Biochemist: A lone tryptophan sits among acidic loop residues on our target, the co-chaperonin GroES from Mycobacterium tuberculosis, and we have a nanobody against that site.

The target sequence is AKVNIKPLEDKILVQANEAETTTASGLVIPDTAKEKPQEGTVVAVGPGRWDEDGEKRIPLDVAEGDTVIYSKYGGTEIKYNGEEYLILSARDVLAVVSK

The starting nanobody is QVQLAESGGGLVQPGGSLRLSCSASGGISEIVLMGWYRQAPGKQRELVASIFVRDGDRTNYADSVKGRFTISRDNVEKRVYLEMNNLKPEDTAVYYCNAKAPLGDYWGQGTQVTVSS

A model of the two together, with the target as the first chain:
Amino acid sequence: AKVNIKPLEDKILVQANEAETTTASGLVIPDTAKEKPQEGTVVAVGPGRWDEDGEKRIPLDVAEGDTVIYSKYGGTEIKYNGEEYLILSARDVLAVVSK
Amino acid sequence: QVQLAESGGGLVQPGGSLRLSCSASGGISEIVLMGWYRQAPGKQRELVASIFVRDGDRTNYADSVKGRFTISRDNVEKRVYLEMNNLKPEDTAVYYCNAKAPLGDYWGQGTQVTVSS
Repeated sequence: AKVNIKPLEDKILVQANEAETTTASGLVIPDTAKEKPQEGTVVAVGPGRWDEDGEKRIPLDVAEGDTVIYSKYGGTEIKYNGEEYLILSARDVLAVVSK
Repeated sequence: QVQLAESGGGLVQPGGSLRLSCSASGGISEIVLMGWYRQAPGKQRELVASIFVRDGDRTNYADSVKGRFTISRDNVEKRVYLEMNNLKPEDTAVYYCNAKAPLGDYWGQGTQVTVSS
């Protein structure tokens, strides 16, 4: 569904996915950490922060539709039109999952 | 819509001084930085000075104006100033006020500065 939210600066809007354990090495997310990383889908991205001179945007490394692994403790949870989302700084994204 | 109004341009002799002013009005809510750009005939628009209002008024200057120009702002009125001292013929240009917000930026109409004998 379309979400009419425009994140500011380097923020992104993420919707959590249910993680599946895979047989591939390095794709298993440990269950034991109190700060367990989560997997989610990027729903919207901000335009980037202005650079040090204020002339250009600093582009984000993530795009709408990307599957990302992130730490939720850096984000702000929101509800919008009955759905739950997380607003994160792109800096809190740990990895982008390749397809 | 944010609207920017420049003032203070004009004709001045080399070595003279001018003070440009820019005020922001309209639907301003979250300006991140303001600054001045200039464009001489046949040249690309270039940054002259900027001030990051949400970063302790951190300033930046083009190398060609350091020590001669000073940018400052009025915290209450969302107004920015450019003090231009020891002006040179190469400073001749149209000077544009710029305000940047998280989602975009806004430009003034420009004010002509001419430095000539």

Structural biologist: That is Trp50, and numbering runs sequentially along each chain, with no antibody scheme. All structures and binding effects here are computed, not measured. The nanobody's CDR2 lies along the target's Glu52 to Gly54, while CDR3 reaches Trp50, Arg57, Leu8 and Pro47. Each step mutates the parent, meaning the best design so far.

Biochemist: Is V32L with F52L better, worse or the same for binding?

Structural biologist: Worse, by prediction. In the parent, Val32 of CDR1 grazes the target's Glu9, and Phe52 of CDR2 rests against its Glu52, Asp53 and Gly54. The variant has no reliable placement. Losing the flat ring may matter, but either mutation could be responsible.

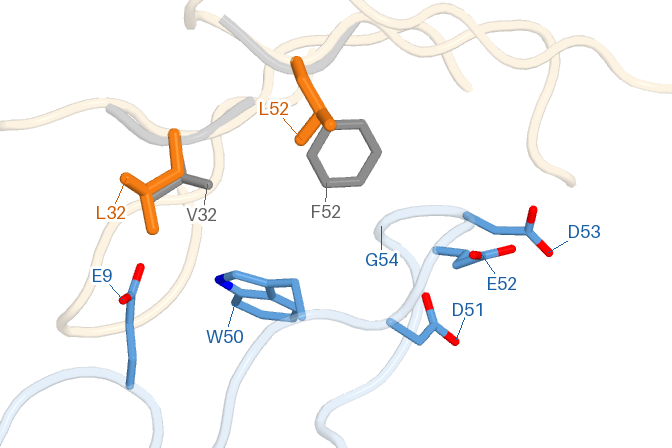
V32L and F52L overlaid on the parent's pose near the target's Glu9 and Trp50 to Gly54, with old side chains gray, new ones orange and target residues blue. In every panel, a dashed line is a polar contact in that particular model; the text goes by what most predictions agree on, which may be fewer bonds.

Biochemist: How does binding shift, if at all, with G104D?

Structural biologist: It shifts sharply upward in the prediction, making this the new parent. Like the glycine, this CDR3 aspartate only brushes the target's Trp50 and Arg57. However, the binder's Leu103 gains a backbone hydrogen bond to Arg57, and its Leu47 now meets the target's Asp53. Aspartate may steady the loop or complement the arginine's charge, though no salt bridge appears.

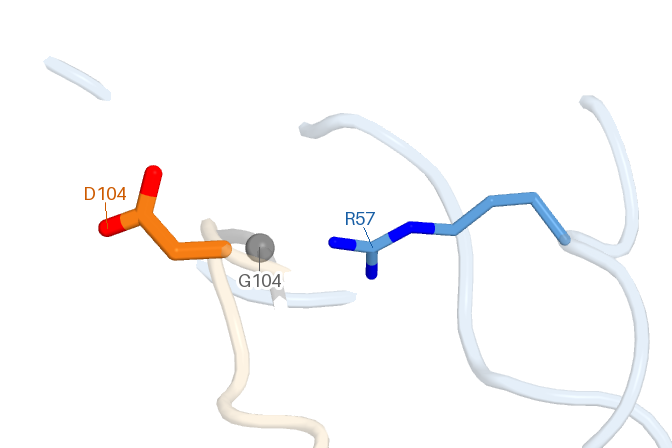
G104D beside the target's Arg57.

Biochemist: Can S50G with K100R out-bind the parent?

Structural biologist: No, it is predicted to fall short. Without its hydroxyl, the binder's position 50 loses a hydrogen bond to the target's Asp53 backbone. Arg100 in CDR3 keeps the lysine's contacts with the target's Trp50 and Gly54 and adds Glu55. New hydrogen bonds elsewhere apparently don't compensate, but I can't divide the blame.

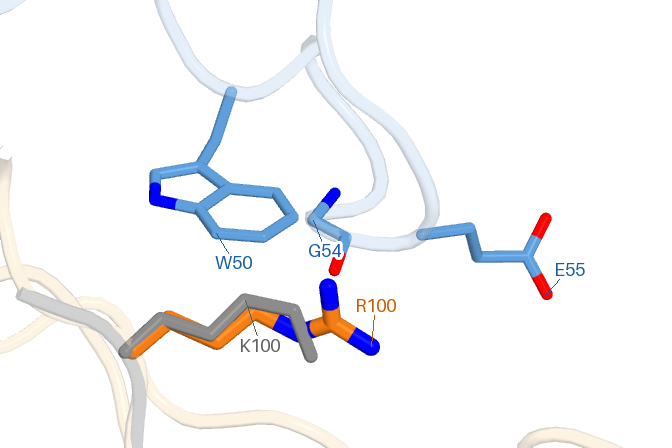
K100R with the target's Trp50, Gly54 and Glu55.

Biochemist: Does F52I bind more tightly than the parent?

Structural biologist: No, far less tightly, the prediction says, and no convincing complex forms. Isoleucine is still hydrophobic, but its branched shape probably can't reproduce the ring's flat fit against the target's Glu52 to Gly54.

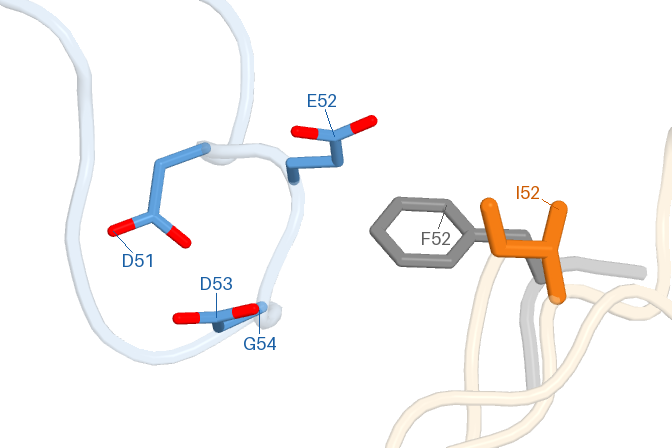
F52I by the target's Asp51 to Gly54.

Biochemist: Which direction does binding take with F52W?

Structural biologist: Steeply downward, as modelled, again without a dependable pose. An aromatic ring alone is evidently not enough. The larger indole may not fit where phenylalanine meets that target loop.

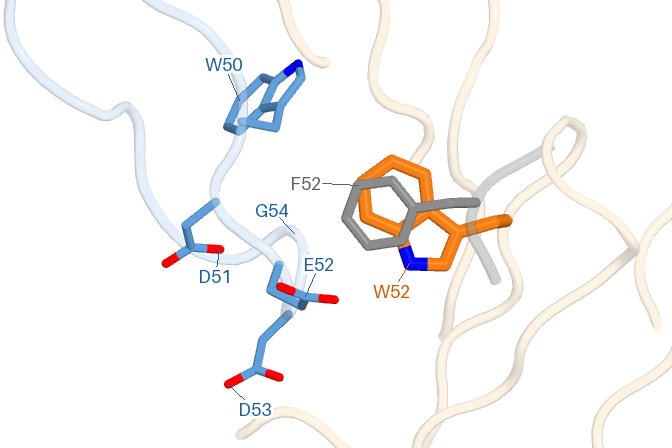
F52W by the target's Trp50 to Gly54.

Biochemist: Is P102L a stronger or weaker binder?

Structural biologist: Weaker, by prediction. The parent's Pro102, in CDR3, touches the target's Leu8 and makes a backbone hydrogen bond to Arg57. Leucine keeps both and also reaches Glu9, so its contacts don't explain the drop. Proline's restraint on the loop may be worth more than the added reach.

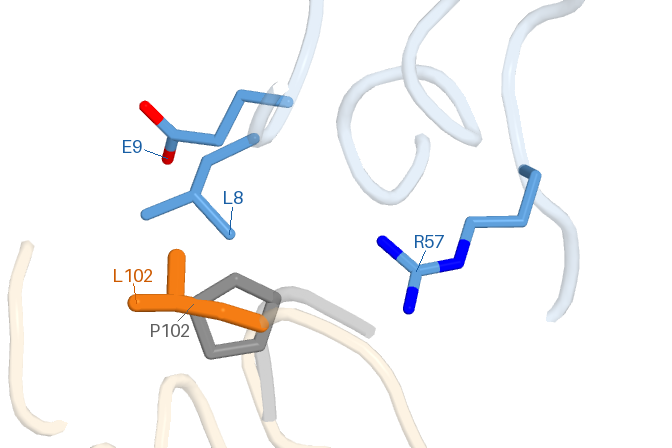
P102L with the target's Leu8, Glu9 and Arg57.

Biochemist: Is R58Y with K100M better, worse or the same?

Structural biologist: Much worse in the prediction, with no trustworthy pose. The parent's Arg58, in CDR2, hydrogen bonds to the target's Glu52 backbone, and its Lys100 to the Gly54 backbone. Both mutations remove positive charge facing an acidic loop, which plausibly hurts, though neither is isolated.

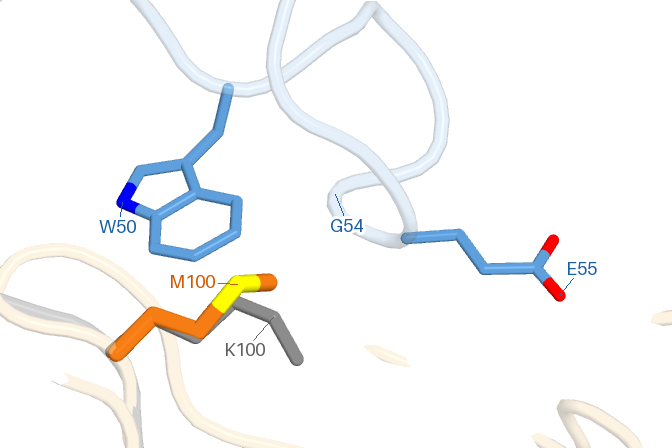
K100M overlaid on the parent's pose near the target's Trp50, Gly54 and Glu55.

Biochemist: How does binding shift with R58T and L103F?

Structural biologist: Predicted binding shifts far downward, and the docking becomes uncertain. Threonine is probably too short for Arg58's bond to the target's Glu52. Phenylalanine adds bulk where Leu103 sits against the target's Leu8 and Pro47. This step alone can't tell those effects apart.

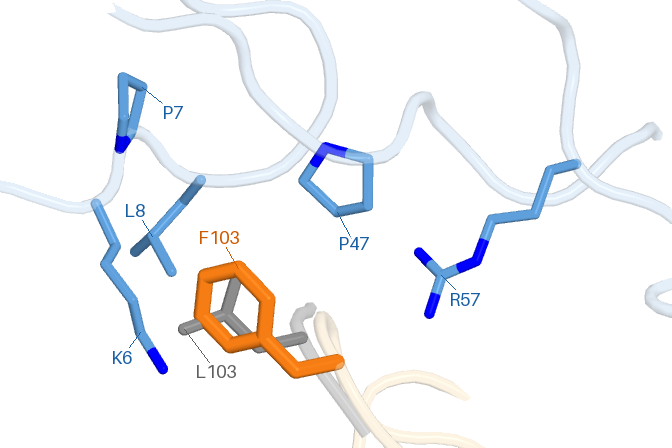
L103F near the target's Lys6, Pro7, Leu8, Pro47 and Arg57.

Biochemist: Can P102G out-bind the parent?

Structural biologist: No, it is expected to fall far short, and it finds no settled pose. Glycine removes the side chain that touches the target's Leu8 and frees the backbone that bonds to Arg57. Both packing and loop order probably suffer.

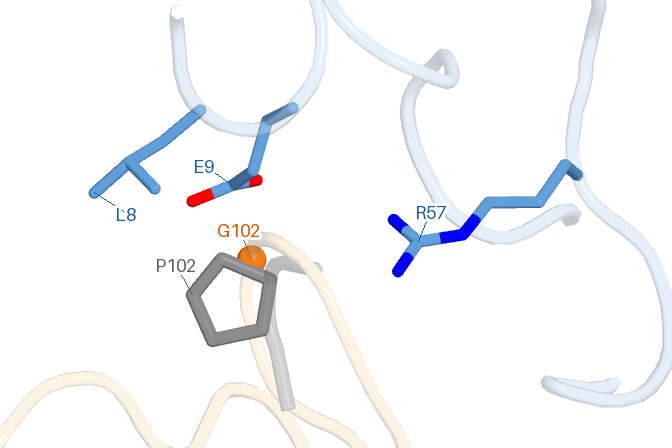
P102G near the target's Leu8, Glu9 and Arg57.

Biochemist: Does F52Y with L103V bind more tightly?

Structural biologist: No, much less tightly by prediction, and its placement is unreliable. Tyrosine adds a hydroxyl to the ring lying on the target's Glu52 to Gly54, while valine shortens the reach toward its Leu8 and Pro47. Either could be costly.

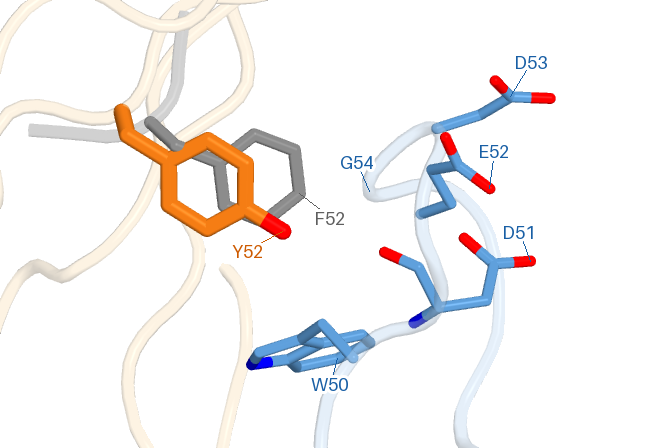
F52Y overlaid on the parent's pose by the target's Trp50 to Gly54.

Biochemist: Which direction does binding take with K100F and P102F?

Structural biologist: Far downward, as computed, with no credible complex. Phenylalanine at 100 can't supply lysine's charge or its side-chain hydrogen bonding near the target's Gly54, and at 102 it replaces the proline against Leu8. That doesn't tell us how either ring would fare alone.

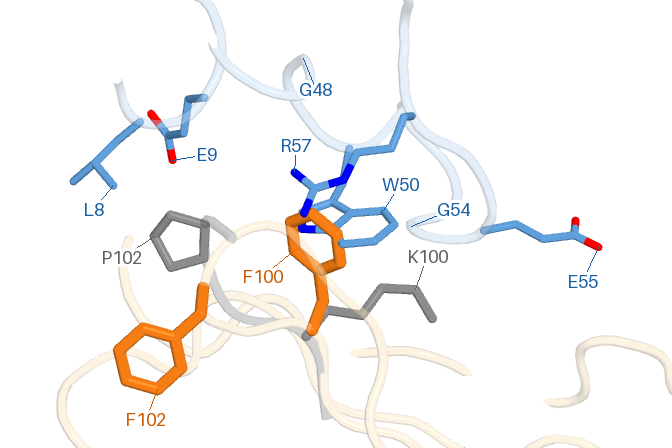
K100F and P102F overlaid on the parent's pose near the target's Leu8, Glu9, Trp50, Gly54, Glu55 and Arg57.

Biochemist: Is R54K with P102Y stronger or weaker?

Structural biologist: Stronger in the prediction, so both carry forward. The binder's Arg54 forms a salt bridge with the target's Glu9 in the starting design, but has no lasting contact in the parent, and neither does the lysine. Tyr102 covers the target's Leu8 and Glu9 and keeps the backbone bond to Arg57, though the binder's Leu103 loses its own. Leucine at 102 reaches the same residues, so any advantage of tyrosine may lie in its broad ring and polar tip.

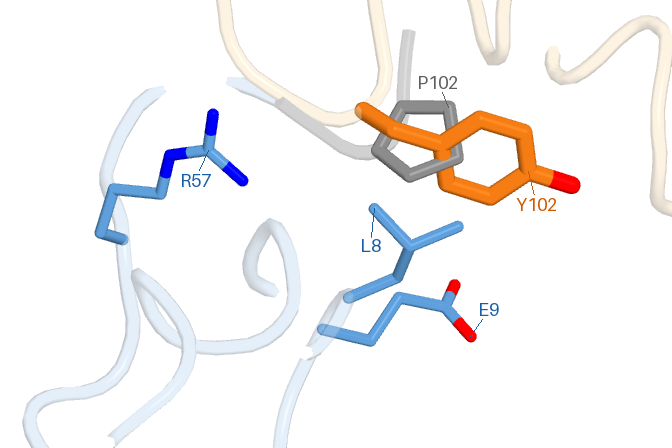
P102Y with the target's Leu8, Glu9 and Arg57.

Biochemist: Is V32S better, worse or the same?

Structural biologist: Far worse, by prediction, with no firm pose. In this parent, Val32 leans on the target's Trp50. Small, polar serine probably covers that indole poorly, and may also give CDR1 less support.

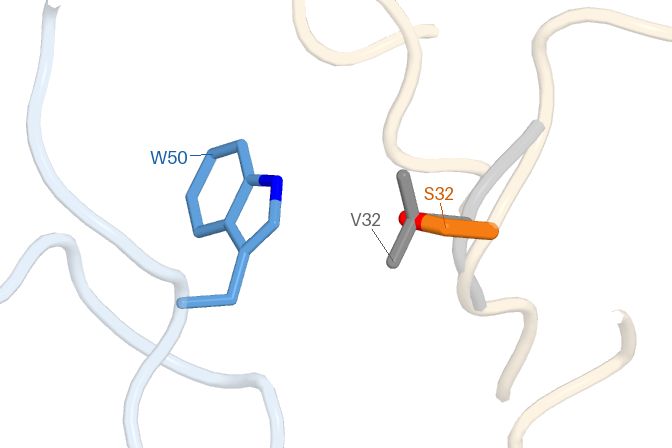
V32S overlaid on the parent's pose beside the target's Trp50.

Biochemist: How does binding shift with A101V and Y102P?

Structural biologist: It shifts a long way downward, as modelled. Val101 keeps alanine's backbone hydrogen bond to the target's Trp50. Proline gives up the contact with Glu9, and the binder's Val32 comes off Trp50, although its Leu103 regains the bond to Arg57. Branching at 101 might also strain CDR3.

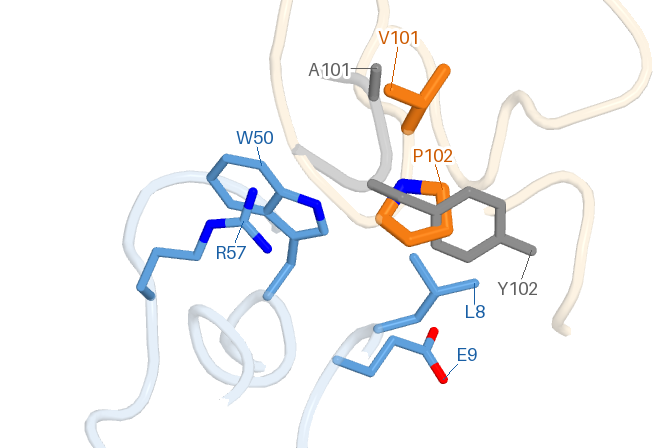
A101V and Y102P with the target's Leu8, Glu9, Trp50 and Arg57.

Biochemist: Can A101Q out-bind the parent?

Structural biologist: No, it roughly ties in the prediction, so the parent stays. The bond to the target's Trp50 comes from the backbone, which glutamine supplies equally well. The binder's Val32 loses Trp50 while its Leu103 gains Arg57, with little net effect.

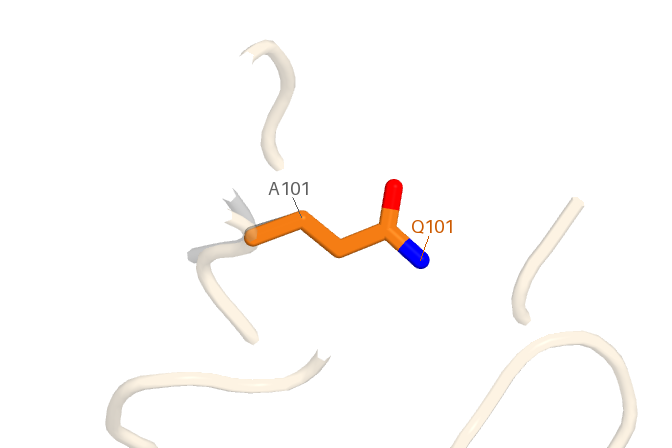
A101Q, with no target residue close enough to be drawn.

Biochemist: Does Y102P alone bind more tightly?

Structural biologist: No, less tightly, by prediction. Proline holds the target's Leu8 and Arg57 but lets go of Glu9, and the binder's Val32 again leaves Trp50. Since Lys54 remains, this supports tyrosine as a source of the earlier gain. The drop is milder than with A101V included, suggesting that valine carries its own cost.

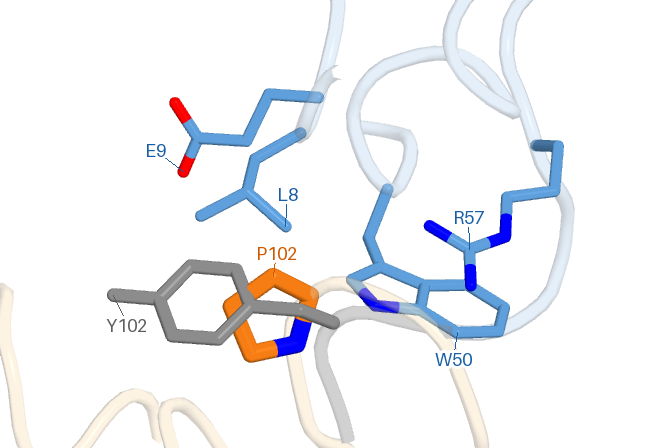
Y102P with the target's Leu8, Glu9, Trp50 and Arg57.

Biochemist: Which direction does binding take with S50G alone?

Structural biologist: Downward, as computed. The hydrogen bond to the target's Asp53 backbone disappears. The binder's framework Leu47 and Asn60 stop packing on Asp53, and Asn60 moves its hydrogen bond from the Glu52 backbone to that of Asp53. The serine hydroxyl seems to help position this target loop.

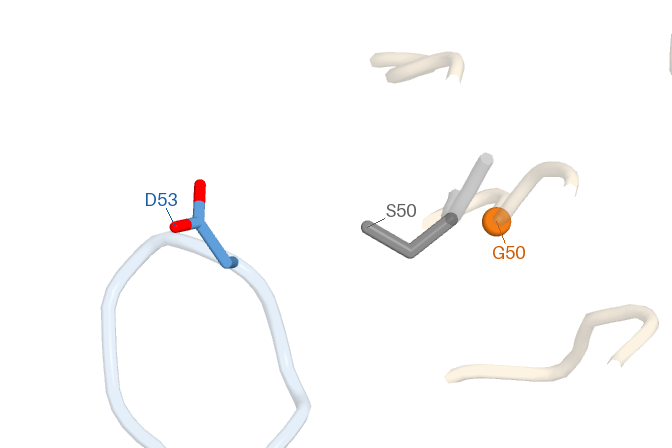
S50G beside the target's Asp53.

Biochemist: Is I28D with L103F stronger or weaker?

Structural biologist: Stronger by prediction, and it becomes the parent. Position 28 in CDR1 makes no sustained target contact with either side chain. Phe103 lies against the target's Lys6, Leu8 and Pro47, as leucine does in the preceding parent. The ring may fill that patch better, but neither mutation is isolated. It also casts suspicion on R58T in the earlier pairing, although the parent differs.

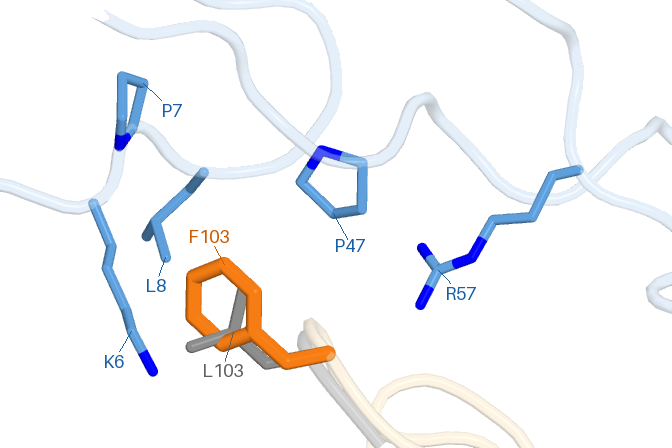
L103F with the target's Lys6, Pro7, Leu8, Pro47 and Arg57.

Biochemist: Is L33I with A101R better, worse or the same?

Structural biologist: About the same in the prediction, so neither is kept. Ile33 in CDR1 preserves leucine's packing on the target's Trp50 and Gly54, and Arg101 preserves the backbone bond to Trp50. Small contact gains and losses elsewhere appear to balance.

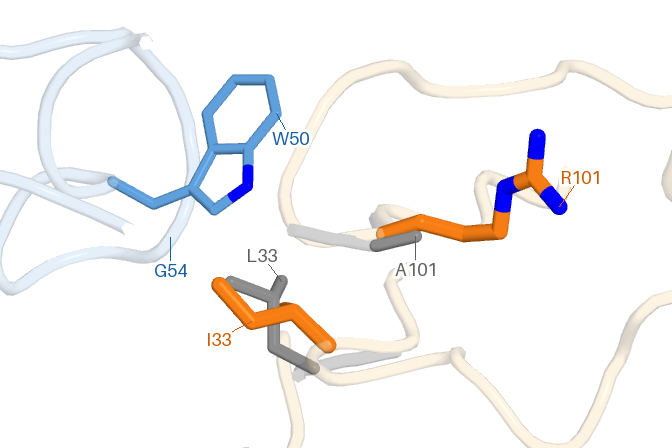
L33I and A101R with the target's Trp50 and Gly54.

Biochemist: Which design comes out best overall?

Structural biologist: The one carrying I28D, R54K, P102Y, L103F and G104D. It is predicted to bind far better than the start, with moderate confidence in the interface.

Its sequence is QVQLAESGGGLVQPGGSLRLSCSASGGDSEIVLMGWYRQAPGKQRELVASIFVKDGDRTNYADSVKGRFTISRDNVEKRVYLEMNNLKPEDTAVYYCNAKAYFDDYWGQGTQVTVSS

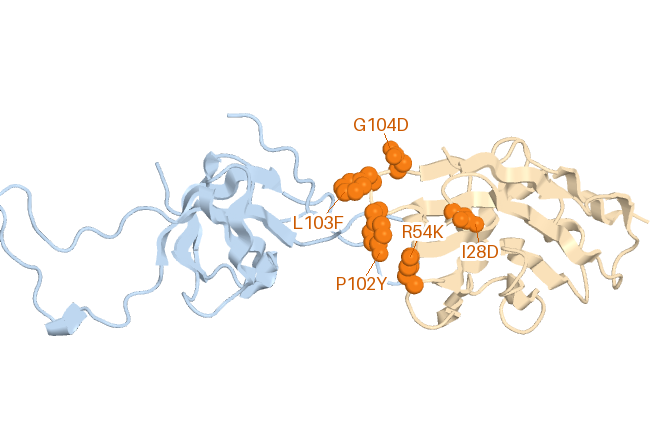
The final complex, with the target pale blue, the binder pale orange and side chains that differ from the start as orange spheres.

Biochemist: So what does this target want from a binder?

Structural biologist: Along the target's acidic loop, the predictions favor Phe52 for flat packing and Ser50 for a backbone hydrogen bond. They also favor keeping the basic Arg58 and Lys100, though those are only changed in pairs. The target's Trp50 suits hydrophobic side chains at binder positions 32 and 33, plus a backbone bond from 101, where alanine, glutamine or arginine appears acceptable. In CDR3, the predictions favor Tyr102 over the target's Leu8 and Glu9, a large hydrophobic residue at 103 against Leu8 and Pro47, and Asp104 near Arg57. They argue against replacing Phe52, putting serine at 32, glycine at 50 or 102, or leucine at 102, and probably against valine at 101.